Side-chain changes in a minibinder against an SMI1/KNR4 family protein

The target is an SMI1/KNR4 family protein from Comamonadaceae, or possibly one domain of it: MEQPSSSPTVRLDEAALRAIASAYPGLAADYLAYLRDTGWGESASGCMIYSAPVPAHEIYGPDAALGGKLLLGDDFQGHCLGYDLQARCYGEVSPEGLWQPWPADQGLASYVA

The starting design is a 92-residue minibinder: SLKEILKEAAREFVALLGEFPKLSKKDLKEALQKLLDKTISLLRNEKGASEKEKEEFVKYARNKLRAMVRVNAFISSDPKVIETLKEWVAEN

The site consists largely of target loops. Binder helix 1 lies along the target's W40, E42 and F76. Helix 3 runs from the target's D74–G78 stretch, past M48, S51 and E58, to a nonpolar patch around A19 and I20.

All structures and outcomes are computed rather than measured, with changes in binding judged by how a structure prediction model rates each interface. Each mutant is compared with its parent, the best design so far, and mutations always refer to the binder.

The first mutant, L17V with I75F, scores below the starting design. Binder position 17 still touches the target's W40. On helix 3, F75 keeps target I20 but trades L12 and A16 for A19, A23 and A52, while other contacts along that helix disappear. The bulky ring may shift the helix, though the two mutations cannot be judged separately.

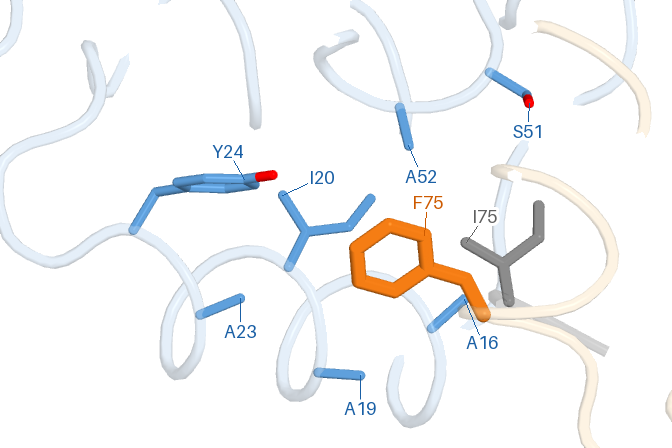
I75F is shown near target A19, I20, A23 and A52, with the old side chain gray, the new one orange and target residues blue. Dashes in these pictures mark polar contacts in a single prediction; the description keeps to bonds found in a majority of the models.

With M68E, predicted affinity decreases sharply. The parent's M68, on helix 3, rests against the target's W40 and M48, and the mutant cannot be placed reliably. A likely reason is the cost of taking a charged carboxylate out of water and putting it against a nonpolar surface.

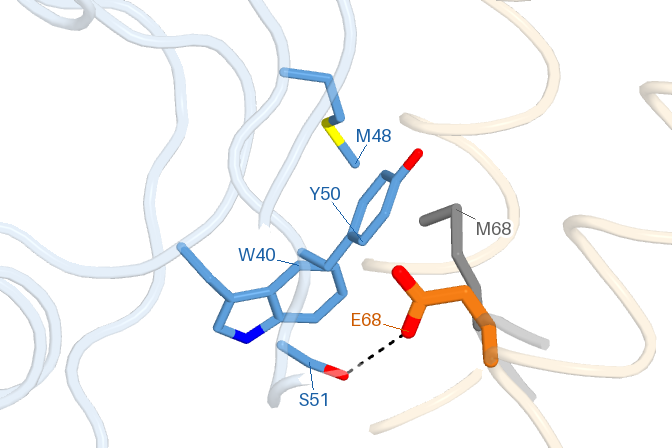
M68E is shown with target W40, M48, Y50 and S51.

R70I is computed to be favorable and becomes the parent. On helix 3, arginine forms a salt bridge with the target's E58. Isoleucine gives that up but still touches E58 and adds target V54, suggesting that nonpolar contact is worth more here than the charge pair. Elsewhere, binder K3 gains a hydrogen bond to target Q77, while binder F13, V14 and A67 lose some contact.

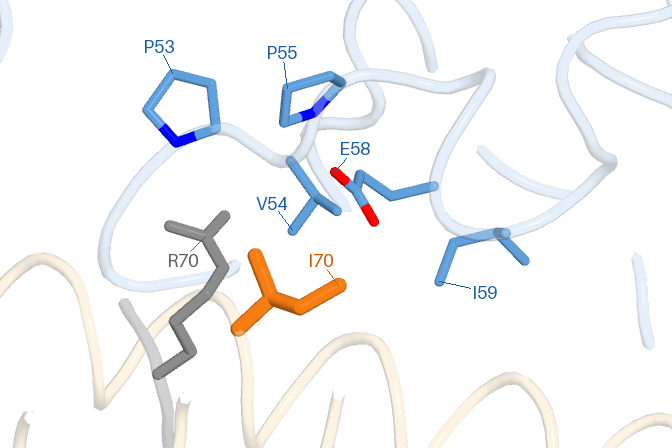
R70I is shown with target V54, E58 and I59.

Y60Q with N63F scores far below the new parent. Binder Y60, on helix 3, lies along the target's D74–G78 stretch, hydrogen bonding to D74 and the backbone of F76 and Q77. Glutamine reaches only Q77 and G78, bonding to the latter's backbone. Binder F63 touches target I59 as asparagine does, but the salt bridge from binder R66 to target E58 is lost. Either mutation could be responsible.

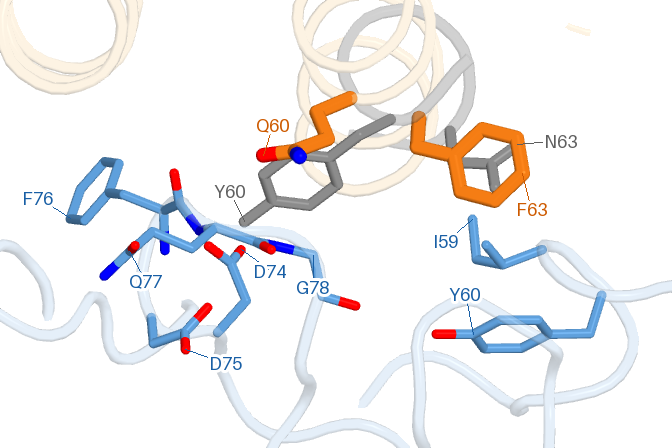
Y60Q and N63F are shown with target I59, D74, F76, Q77 and G78.

Pairing L6Q with Y60Q makes the design much less likely to bind, by the model. Binder Q60 again has a smaller footprint than tyrosine, this time just target G78. On helix 1, Q6 still meets target F76, but a polar amide is probably a poorer partner for that ring than leucine. Neither effect is isolated.

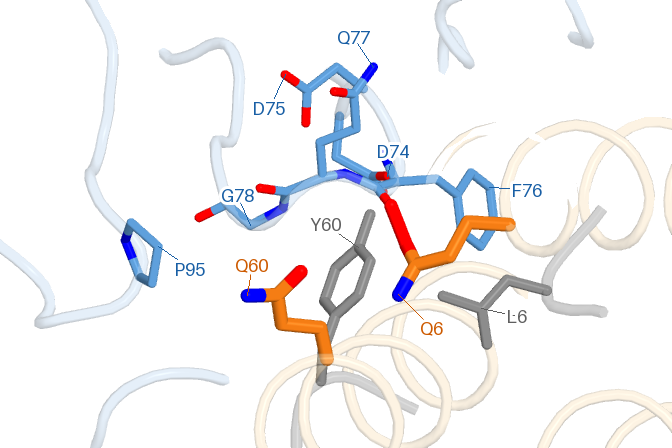
Y60Q and L6Q are shown with target D74, F76, Q77 and G78.

Y60E with K64R is computed to be strongly unfavorable. In the parent, both binder residues engage the target's D74, Y60 through a hydrogen bond and K64 through a salt bridge. The mutant has no dependable bound arrangement. Since arginine preserves the positive charge, repulsion between the new glutamate and D74 is a plausible cause, though arginine's bulk may also matter.

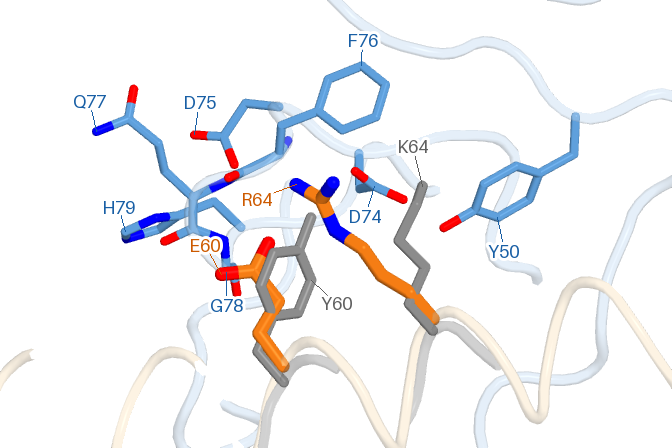
K64R and Y60E are laid onto the parent's pose near target Y50, D74 and F76.

For N63F with A67I, predicted affinity falls steeply. In the parent, both helix 3 residues touch the target's I59. Their larger replacements keep it, with F63 adding the target's Y60 and C80, and I67 its Y50. However, binder M68 leaves target M48, and binder R66 loses its salt bridge. Extra bulk seems to buy local contacts at the expense of the neighbors' fit.

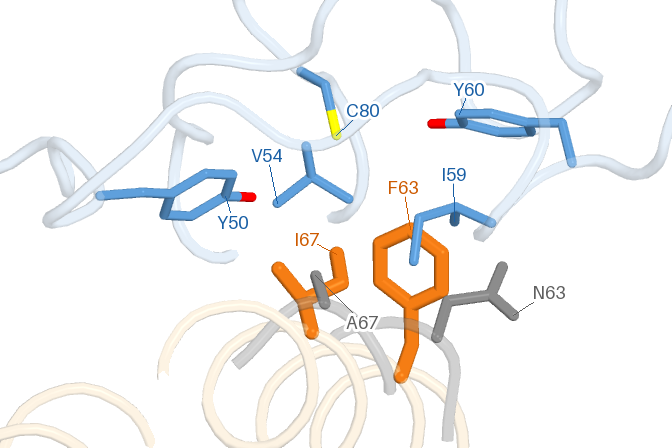
A67I and N63F are shown with the target's Y50, V54, I59, Y60 and C80.

The mutant carrying K7R and I75S scores far below the parent. On helix 1, R7 retains lysine's salt bridge to target E42 and contact with F76, and adds a hydrogen bond to the target's G46 backbone. Binder I75 only grazes target S51 and A52 in this parent, and serine makes no consistent contact. Binder R66 also loses its salt bridge and its contact with target I59. Removing a nonpolar side chain may be costly, but the contacts do not fully explain so large a drop.

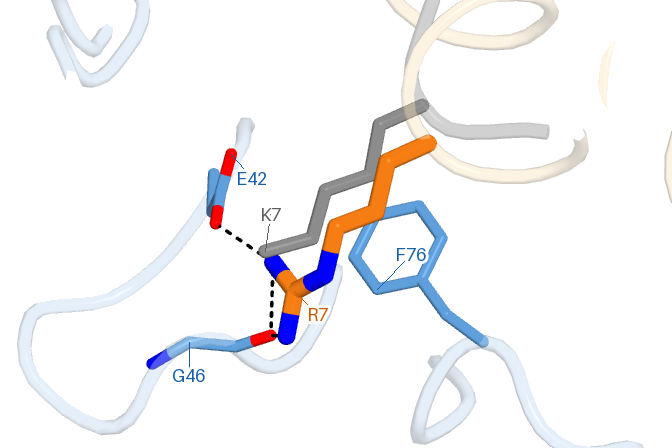
K7R is shown with target E42, G46 and F76.

R11E with R66D is much less likely to bind, according to the model. In the parent, R11 on helix 1 pairs with target E42, and R66 on helix 3 with target E58. The model finds no convincing placement for the mutant. Both mutations would set an acid opposite an acid, so repulsion is the natural inference.

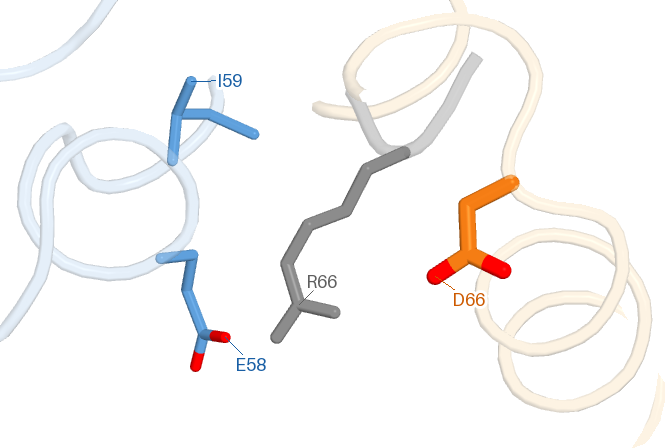
R66D is laid onto the parent's pose beside target E58 and I59.

R11Q alone decreases predicted affinity. The arginine's salt bridge to target E42 and hydrogen bond to target S7 vanish, and glutamine finds no lasting partner. With nothing else changed, this is more direct evidence that a long, positive side chain is useful here.

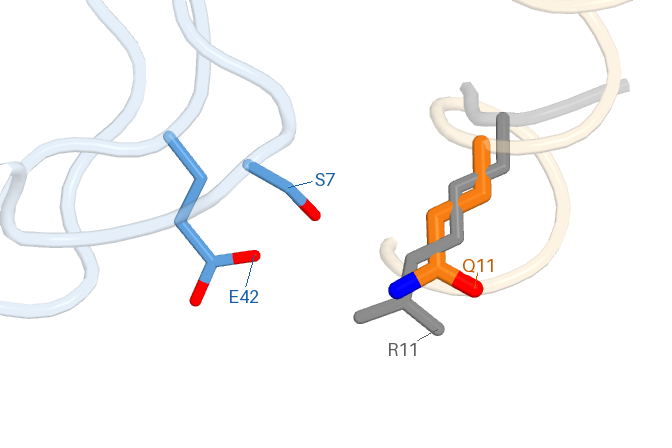
R11Q is shown with target S7 and E42.

K3E with M68V is computed to be highly unfavorable. The parent's K3, early in helix 1, touches target F76 and hydrogen bonds to Q77, while its M68 lies against target M48 and Y50. The mutant's position is too uncertain to assign contacts. Valine may be too short to replace methionine, and glutamate adds negative charge facing an already acidic site.

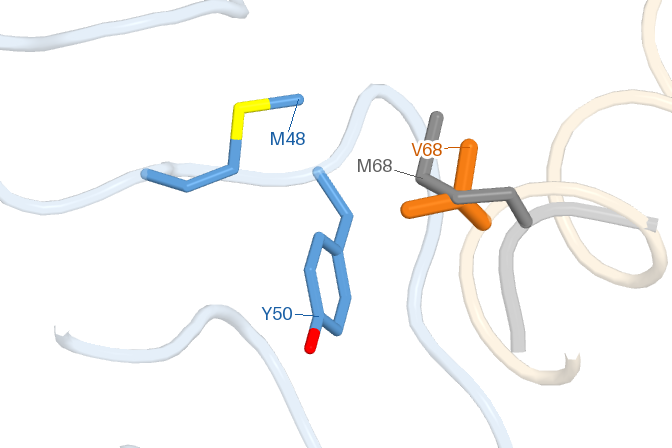
M68V is laid onto the parent's pose beside target M48 and Y50.

Y60H with V71A scores above the parent, and both mutations carry forward. Binder H60 loses the hydrogen bond to target D74 but keeps one to the Q77 backbone and touches Q77, G78 and now P95. Further along helix 3, A71 gives up target V54 and forms a backbone hydrogen bond to target S51, to which binder N72 also gains a bond. The smaller side chain may let the helix settle closer to that loop, although the credit belongs to the pair.

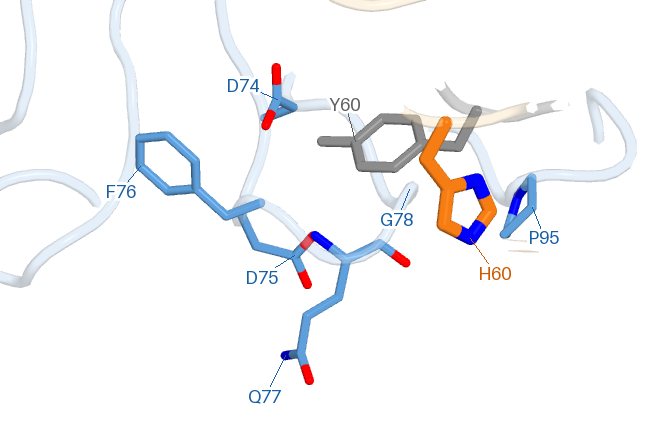
Y60H is shown with target D74, Q77, G78 and P95.

With L17A and K64Q, predicted affinity increases, making this mutant the parent. Binder A17 still reaches target W40. Binder Q64 stays against target D74 and F76, replacing lysine's salt bridge to D74 with a hydrogen bond. A neutral amide may be cheaper to bury than a charge, and alanine suits a helix, but their separate contributions are unknown.

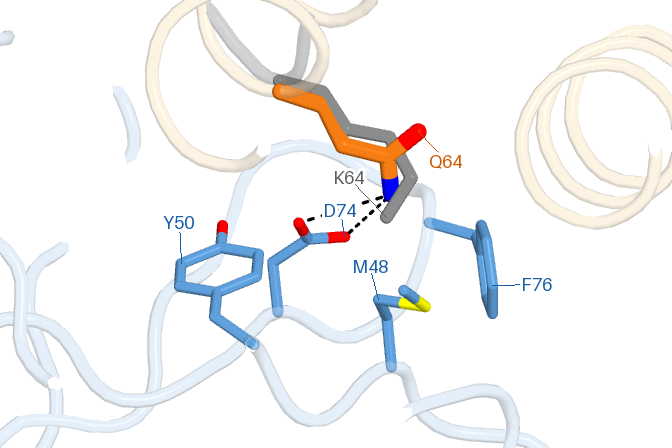
K64Q is shown with target M48, Y50, D74 and F76.

A71L with F74N brings a large decrease in predicted affinity. Binder L71 touches target Y50 and V54 but loses the backbone hydrogen bond to S51. The parent's F74, late in helix 3, covers the target's A19, I20, A23 and A52, whereas asparagine merely brushes P55. Binder F13 and A17 also come away from target W40. Crowding at 71 and an uncovered nonpolar patch could both contribute.

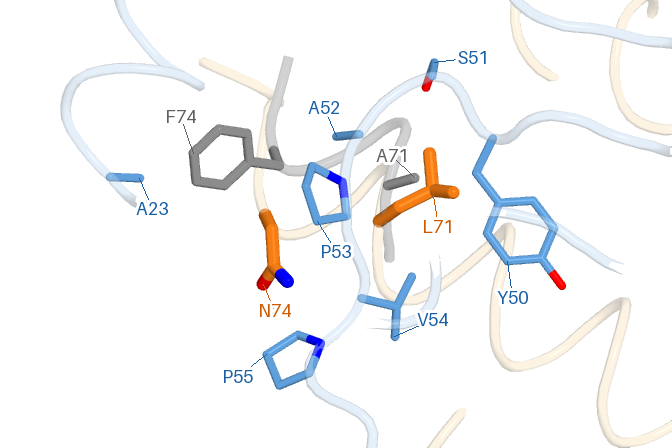
A71L and F74N are shown with target A23, Y50, S51, A52, V54 and P55.

K3A with V14A scores about level with the parent, which is retained. Binder A3 only skims the target's F76 and Q77, where lysine makes fuller contact, and A14 touches target W40 as valine does. Some contacts elsewhere fade, including that of binder I75 with target I20. Neither of these larger helix 1 side chains appears essential in this background.

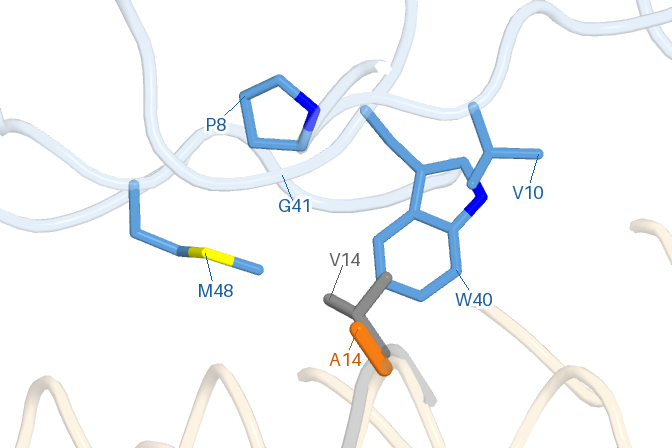
V14A is shown with target P8, V10, W40 and M48.

K7G with Q64R is less likely to bind, by the model. Glycine removes the salt bridge to target E42 and most contact with F76, and may make helix 1 less stable. Binder R64 forms a salt bridge with target D74 but leaves F76, and binder H60 loses its bond to the target's Q77 backbone. The new charge pair apparently does not offset these losses.

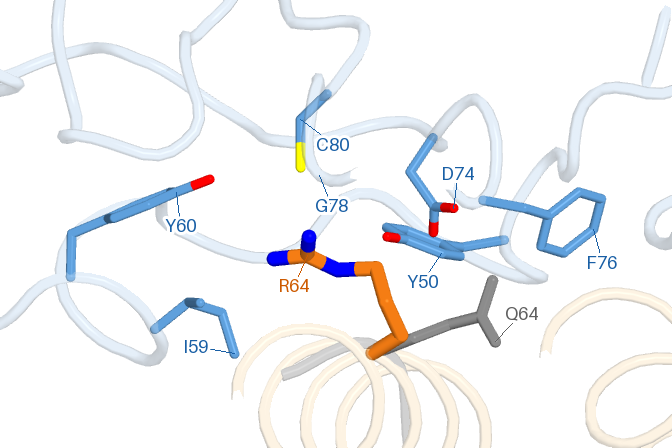
Q64R is shown with target Y50, I59, D74 and F76.

H60Q with N63M leaves predicted affinity essentially unchanged, so the parent stays. Binder Q60 keeps target Q77 and G78, loses P95, and moves its hydrogen bond from the backbone of Q77 to that of G78. Binder M63 touches target I59, as asparagine does. Glutamine at 60 is therefore tolerable in this setting, and the earlier drops with Y60Q may owe much to the accompanying mutations or the different parent.

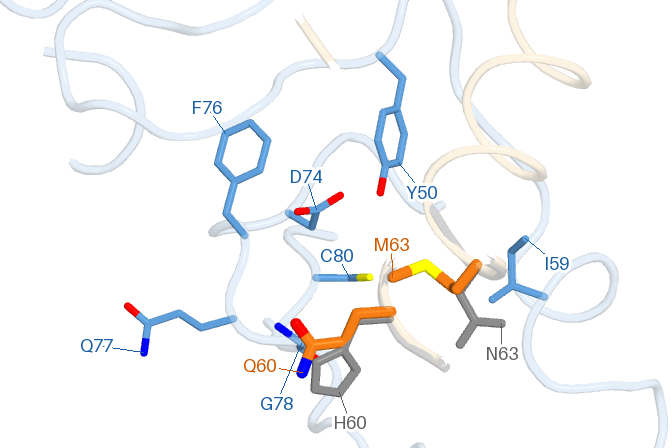
H60Q and N63M are shown with target I59, D74, Q77 and G78.

The best design overall carries L17A, Y60H, K64Q, R70I and V71A. It scores far above the start and has a confidently predicted interface. Its sequence is: SLKEILKEAAREFVALAGEFPKLSKKDLKEALQKLLDKTISLLRNEKGASEKEKEEFVKHARNQLRAMVIANAFISSDPKVIETLKEWVAEN

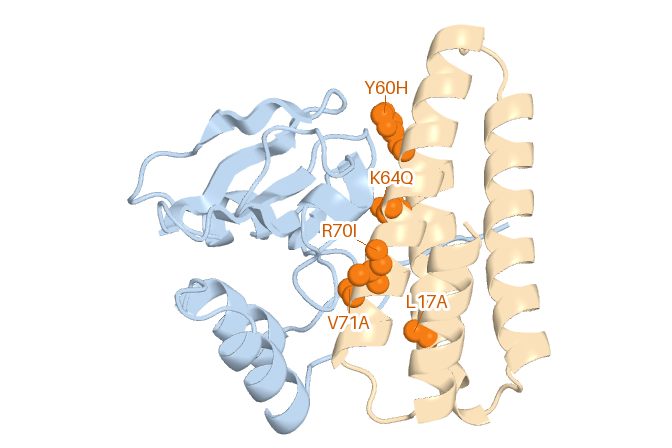
The final complex is shown with the target pale blue, the binder pale orange and the side chains that differ from the start as orange spheres.

On binder helix 1, the predictions favor nonpolar residues at 6 and 10 against target F76 and at 13, 14 and 17 against target W40, with alanine sufficient at 14 and 17. They also favor positive charge opposite the target's glutamates, most clearly binder R11 facing E42, and probably K7 facing E42 and, on helix 3, R66 facing E58.

Elsewhere on helix 3, they favor neutral hydrogen bonding residues such as H60 and Q64 along the target's D74–G78 stretch, methionine at 68 against target M48 and Y50, and isoleucine at 70 beside target V54. Paired mutations suggest keeping binder positions 67 and 71 small and retaining F74 and I75 over the patch around target I20. The predictions argue against glutamate at 68 and, less directly, against acids facing the target's acids, phenylalanine at 63 or 75, and polar replacements at 6, 74 or 75.